Interviewer: The target is a TfoX N-terminal domain-containing protein from Gemmatimonas: MGSSQDYVDFVTERIALGARLTTRKMFGEYALYLDGKVLVLICDNSVFLKPLPANAALATGLPQGSPYPGAKAHWVLDELLEDRDRLQEILQVTADALPAPKPKTQKAAKTSKAANTKTAKTAKTSKTAKVAPKRRKP

The starting binder is an antibody Fv, numbered sequentially along each chain: VH: EVQLVESGGGLVQPGGSLRLSCAASGFTVSSYAMHWVRQAPGKGLEWVASIKIGYRNTYYADSVKGRFTISADTSKNTAYLQMNSLRAEDTAVYYCARSVSEDYSYRGLGYWGQGTLVTVSS VL: DIQMTQSPSSLSASVGDRVTITCRASQSVSDDLAWYQQKPGKAPKLLIYSASTLQSGVPSRFSGSRSGTDFTLTISSLQPEDFATYYCQQSFRRPWTFGQGTKVEIK

Modelled complex:
């Protein structure tokens, strides 16, 4: 049990990117997608951004932490929830650096509000869907 | 028989340092979030810092960020609060506390130590 | 930061009275609210978490409720051992913040 649906709703309202944001529930935590690209895990009422070379400069001064045991360190975006412009910028830069999601021939990715809950991890949502590539090591 | 015992409080001059310890028994500190909460004399409660030891995640109140460091030694089953650059407004009883459950939600602080007094004379 | 405002700051009541203490959050905190009791010279004791869940070992005369951003702690029949200061705390968003406290005195 990590974060509540209400916390996820709060986060997506702070980001304010509308239908471009979708979420998926995974083992009591949430994955956040921008334009179909998974870039954030919401765990324990904290917001964890995948670390990429492309976002390191924008993440200057942010703490790091692990979203689950054994995970590599992620940027913690909690203090940016009050700084929408920087929050949107770092998310956009991160999404731009991620590969495009694989097309789903017979299924569209769900558009979701912050409140939506999805099944754990995407393993069953596509026939040949590629795992989102952003668990890369630095 | 969860128990938390704080130690290390005392009198210190402004600008000084102290290290508080929270010795835990009845549970393994690495399985829980551990917290420091302080209470100035005659005042209310203020959250200071948290650590999720198994995740190595730490969190601080703005008033102590950069001056205090929360840590743990799992071999001694003990959490610590290193307090540097102490100020008069840091004068308080410092409580160590543990969350109710092992899950990731901070639903409530179910277990508390007796507190240790830190006095920063001006 | 989310501010938690308790009212009243203090109250006096007789043994057997129904006592209510309110806590208002400056923004939504969902159900992520706890209530603590503290007696002089002692550490706080958790009474209620998740707005309305009674902690193990706490007498059933204590209850909690939520209406939007307003939270209420109720003591249905005040007992002599309930002399204490009561604090609410939100855990929805860091930093975790407490209300300023409500001192309950028995007449």
């Amino acid at each position: 049990m990590g974060s509540s649906q209400d916390y996820v709703d709060f986060v997506t309202e702070r980001i304010a990117l509308g239908a471009r944001l979708t979420t998926r529930k995974m083992f009591g935590e949430y994955a956040l997608y921008l334009d179909g690209k998974v870039l954030v895990l919401i765990c324990d009422n904290s917001v964890f951004l995948k670390p990429l070379p492309a976002n390191a400069a924008l993440a200057t001064g942010l703490p790091q932490g692990s979203p689950y045991p054994g995970a590599k360190a992620h940027w913690v975006l909690d203090e940016l929830l009050e700084d929408r412009d920087r929050l949107q910028e770092i998310l956009q830069v991160t999404a731009d650096a991620l590969p495009a999601p694989k097309p789903k021939t017979q299924k569209a990715a769900k558009t979701s509000k912050a409140a939506n809950t999805k099944t754990a991890k995407t393993a069953k949502t596509s026939k040949t869907a590629k795992v989102a590539p952003k668990r890369r090591k630095p | 028989e969860v128990q938390l015992v704080e130690s290390g409080g005392g009198l210190v001059q402004p600008g000084g340092s102290l290290r508080l310890s929270c010795a835990a028994s009845g549970f393994t500190v690495s399985s829980y979030a551990m917290h420091w909460v302080r209470q100035a004399p005659g005042k209310g409660l203020e959250w200071v810092a948290s650590i999720k030891i198994g995740y190595r995640n730490t969190y601080y109140a703005d008033s102590v960020k950069g001056r205090f460091t929360i840590s743990a030694d799992t071999s001694k089953n003990t959490a610590y609060l290193q307090m540097n650059s102490l100020r008069a407004e840091d004068t308080a009883v410092y409580y160590c506390a543990r969350s109710v459950s092992e899950d990731y939600s901070y639903r409530g602080l179910g277990y508390w130590g007796q507190g240790t007094l830190v006095t920063v004379s001006s | 930061d989310i501010q938690m405002t308790q009212s009243p700051s203090s109250l006096s009541a007789s043994v057997g009275d129904r006592v209510t203490i309110t806590c208002r959050a400056s923004q939504s905190v969902s159900d992520d609210l706890a209530w603590y009791q503290q007696k002089p010279g002692k550490a706080p004791k958790l009474l209620i978490y998740s707005a309305s869940t009674l902690q193990s070992g706490v007498p059933s005369r204590f209850s909690g409720s939520r209406s939007g951003t307003d939270f209420t702690l109720t003591i249905s029949s005040l007992q002599p051992e309930d002399f204490a200061t009561y604090y609410c705390q939100q855990s929805f968003r860091r930093p975790w913040t407490f209300g300023q406290g409500t001192k309950v005195e028995i007449k």

What is the site like?

Designer: It includes the target's N-terminus, helical residues D6, Y7, F10 and E82, a stretch from D44 to S46, and a loop from G65 to P69, so it mixes acidic groups with rings. All structures and binding effects here are predictions from modelled interfaces, not measurements.

Interviewer: What does light S30→K do in CDR-L1?

Designer: Predicted affinity decreases sharply. The serine packs against target D6 and hydrogen-bonds to it. Lysine might seem a natural partner for aspartate, but this variant has no reliable pose, so any reason is a guess.

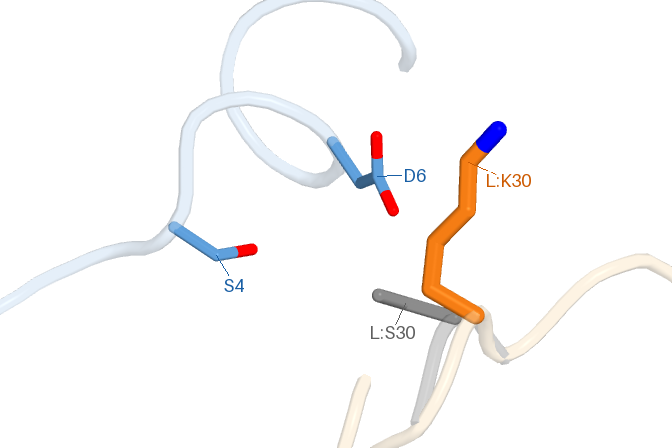
Light S30→K near target S4 and D6, overlaid on the earlier pose, with the old side chain gray, the new orange and target residues blue. The close-ups each come from a single predicted structure, whose polar contacts are dashed; the text counts only contacts that most of the models share.

Interviewer: And light F92→L, in CDR-L3?

Designer: It is far less likely to bind, by the model. Phenylalanine lies against target D6, Y7 and F10, while its backbone hydrogen-bonds to N45. Leucine yields no dependable pose, suggesting that hydrophobicity alone cannot replace the flat ring.

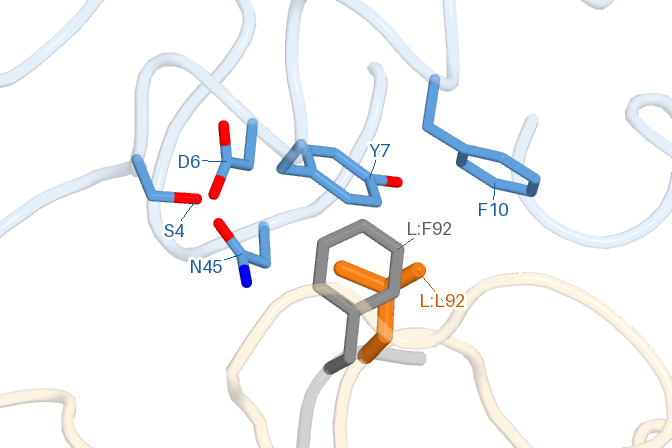
Light F92→L with target D6, Y7, F10 and N45.

Interviewer: What about heavy Y104→F, in CDR-H3?

Designer: Predicted affinity is essentially unchanged. Either ring only grazes target D44, so the hydroxyl seems to contribute little. Heavy Y59 gains a hydrogen bond to target S46, but the starting design remains the running best.

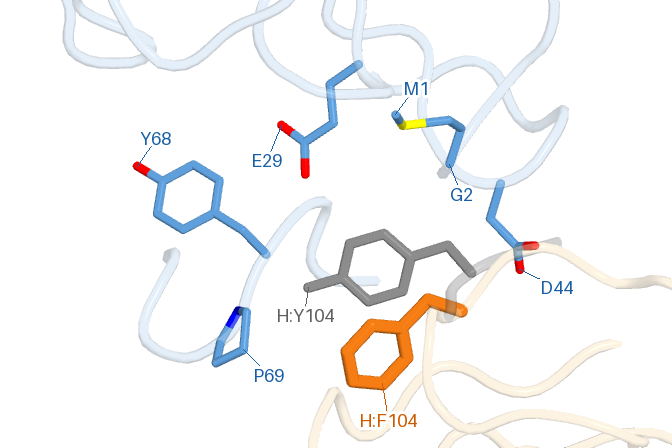
Heavy Y104→F with target M1, G2 and D44.

Interviewer: How does light S30→R fare?

Designer: It is predicted to bind worse. Arginine replaces serine's hydrogen bond to target D6 with a salt bridge, and the heavy Y59 bond appears again, but the pose shifts. Taken with lysine, this suggests that a long side chain fits poorly here, even with a complementary charge.

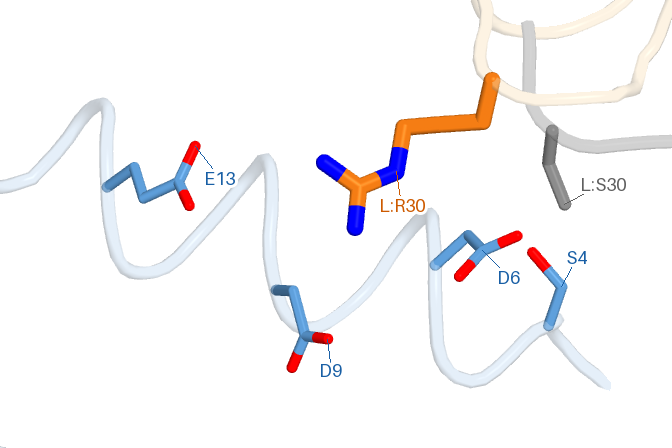
Light S30→R with target S4, D6, D9 and E13.

Interviewer: And heavy Y104→T?

Designer: Predicted affinity increases, making this the running best. Tyrosine only brushed target D44, and threonine lightly touches M1, G2 and D44. The larger changes lie elsewhere as the pose shifts: the heavy S105 backbone hydrogen-bonds to D44, and heavy Y59 both bonds to and packs against target S46, although light R94 loses its salt bridge to D44. A small polar residue may let the loop settle more favorably.

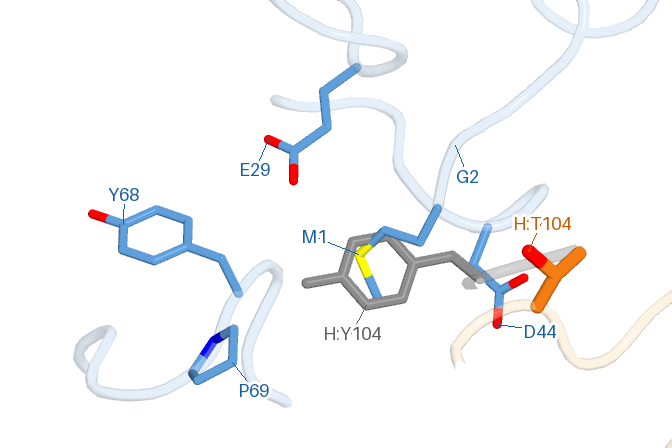
Heavy Y104→T with target M1, G2 and D44.

Interviewer: From there, what does heavy T104→L do?

Designer: The mutation is computed to be strongly unfavorable. Of threonine's light contacts, leucine keeps only target M1. The pose moves, costing the heavy S105 backbone bond to D44, heavy Y106's bond to the G2 backbone and heavy Y59's packing on S46. A bulkier, nonpolar side chain apparently disturbs the arrangement threonine allows.

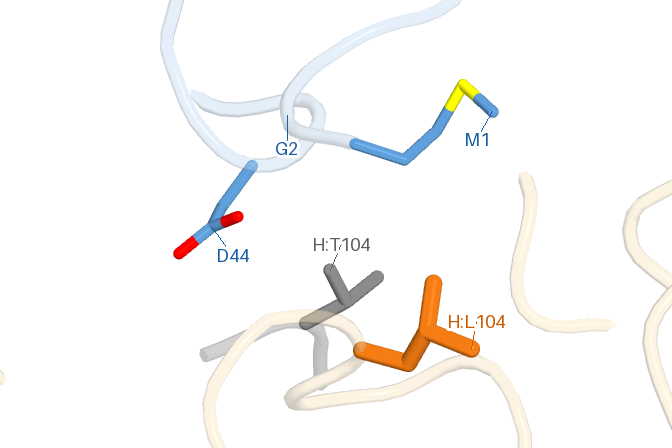
Heavy T104→L with target M1, G2 and D44.

Interviewer: What happens with heavy Y55→R, in CDR-H2?

Designer: Predicted affinity is lower. Tyrosine rests against target M1, P67, Y68 and P69, whereas arginine offers just a hydrogen bond to the P67 backbone. That is probably a poor exchange for nonpolar packing on prolines and an aromatic ring.

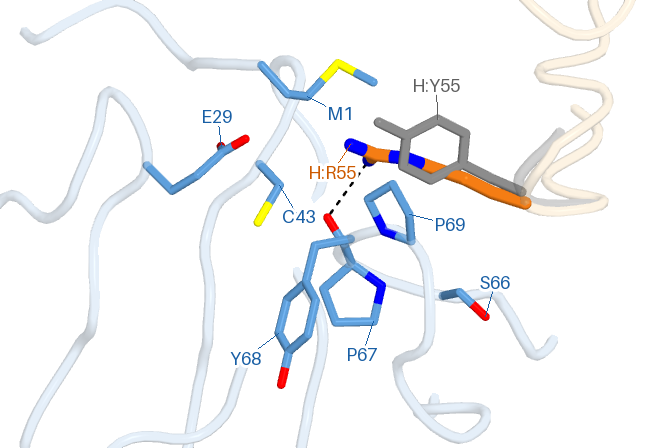
Heavy Y55→R with target M1, P67, Y68 and P69.

Interviewer: And light F92→Q?

Designer: This variant is predicted to bind much worse. Glutamine still packs on target Y7, but loses D6, F10 and the backbone bond to N45. Heavy Y55 picks up target S66, while heavy Y59 stops packing on S46. A flexible polar chain seems unable to cover what the ring does.

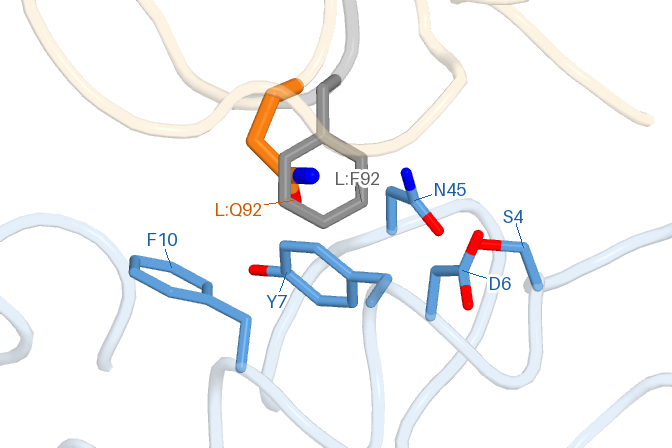
Light F92→Q with target D6, Y7, F10 and N45.

Interviewer: What about heavy K52→L, in CDR-H2?

Designer: By the model, binding becomes much less likely. Lysine forms a salt bridge with target D44, and with leucine no trustworthy pose emerges. Removing the charge plausibly leaves that aspartate facing a nonpolar group in place of its partner.

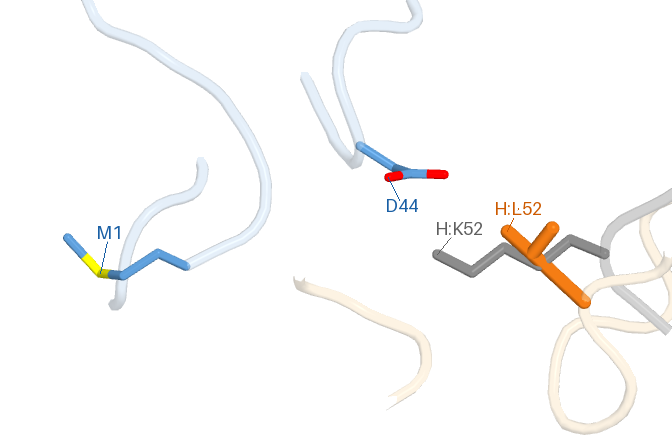
Heavy K52→L with target M1 and D44.

Interviewer: How does light D32→N turn out, in CDR-L1?

Designer: It is computed to be favorable and joins heavy T104 in the running best. Both residues hydrogen-bond to target N45, so the contacts don't explain the gain. Perhaps shedding a negative charge helps beside such an acidic surface.

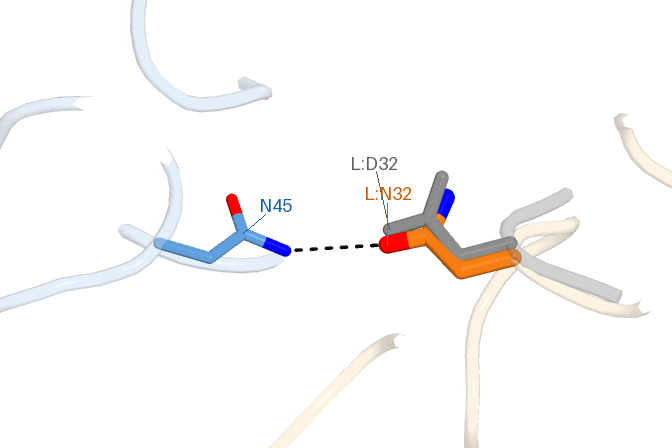
Light D32→N with target N45.

Interviewer: And heavy Y106→R, in CDR-H3?

Designer: Predicted affinity decreases. Tyrosine bonds to the target's G2 backbone and packs against S3, D44 and N45. Arginine bonds to the M1 and G2 backbones and packs on G2, S3 and N45, but no longer on D44. Heavy T104 and light R94 gain polar contacts with D44, yet these apparently cannot make up for losing the ring.

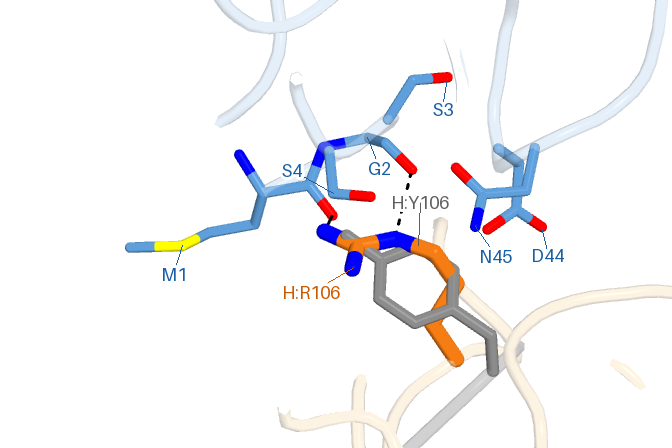
Heavy Y106→R with target M1, G2, S3, D44 and N45.

Interviewer: What does heavy Y55→M do?

Designer: Predicted affinity stays about level, so the running best keeps tyrosine. Methionine retains the packing on target Y68 and P69 and trades P67 for S66. Set beside arginine, this suggests the position needs nonpolar surface, though not necessarily a ring.

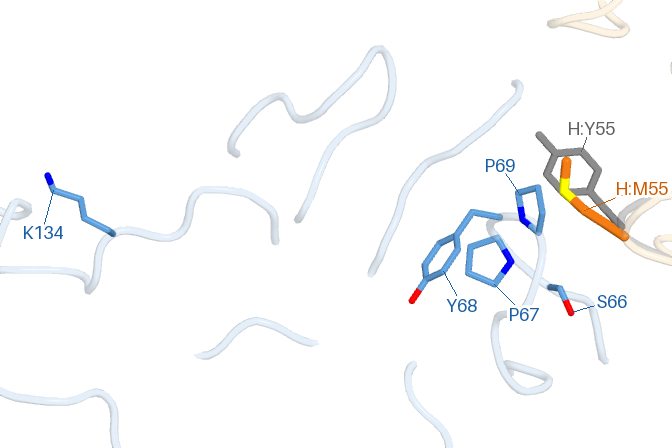
Heavy Y55→M with target S66, P67, Y68 and P69.

Interviewer: And heavy D103→A, in CDR-H3?

Designer: Predicted affinity is far lower. Aspartate only skims target M1, D44 and R135, and alanine makes no lasting contact. The pose shifts, and light R93 loses its packing on target E82. Such faint direct contacts hardly explain the drop; the aspartate may help shape the loop.

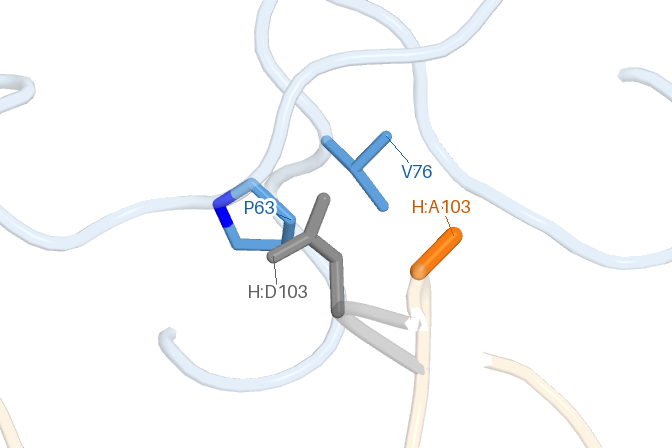
Heavy D103→A with target P63 and V76, the old binder overlaid on the new pose.

Interviewer: What about light F92→Y?

Designer: The model makes it far less likely to bind. Just a hydroxyl is added to the ring that sits against target D6, Y7 and F10, yet no convincing pose results. There may be no room for it, or no partner to bond with.

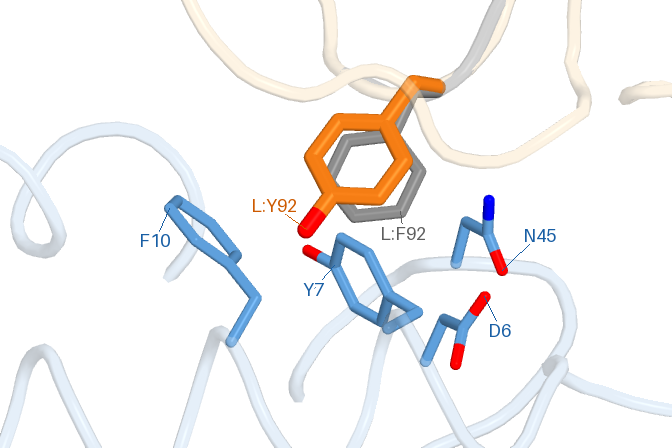
Light F92→Y with target D6, Y7, F10 and N45, overlaid on the earlier pose.

Interviewer: Which design comes out best overall?

Designer: The one carrying heavy Y104→T and light D32→N. It is predicted to bind far better than the start, with a confidently modelled interface: VH: EVQLVESGGGLVQPGGSLRLSCAASGFTVSSYAMHWVRQAPGKGLEWVASIKIGYRNTYYADSVKGRFTISADTSKNTAYLQMNSLRAEDTAVYYCARSVSEDTSYRGLGYWGQGTLVTVSS VL: DIQMTQSPSSLSASVGDRVTITCRASQSVSDNLAWYQQKPGKAPKLLIYSASTLQSGVPSRFSGSRSGTDFTLTISSLQPEDFATYYCQQSFRRPWTFGQGTKVEIK

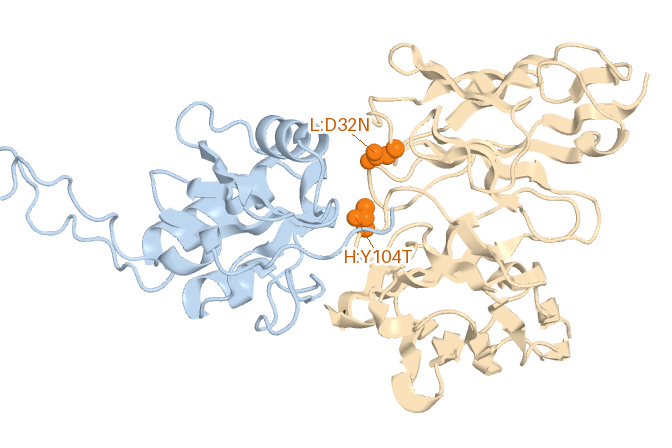
The final complex, target pale blue and binder pale orange, with side chains that differ from the start as orange spheres.

Interviewer: So what does this target want from a binder?

Designer: The predictions favor phenylalanine at light 92 against target D6, Y7 and F10, lysine at heavy 52 facing D44, and tyrosine at heavy 106 beside the N-terminus. Heavy 55 suits tyrosine or methionine on the target's Y68 and P69. Compact polar residues do best elsewhere: serine at light 30 for D6, asparagine at light 32 for N45, and threonine at heavy 104, which in the final model bonds to the M1 backbone. Heavy D103 is worth keeping despite its faint contacts.

Untested positions support these, including heavy Y59 on target S46, heavy S105 on D44, and salt bridges from light R93 to E82 and heavy K65 to E79. The predictions argue against altering light F92, putting leucine at heavy 52 or 104, or replacing a well-fitted serine or tyrosine with a long positive side chain just because the target is acidic.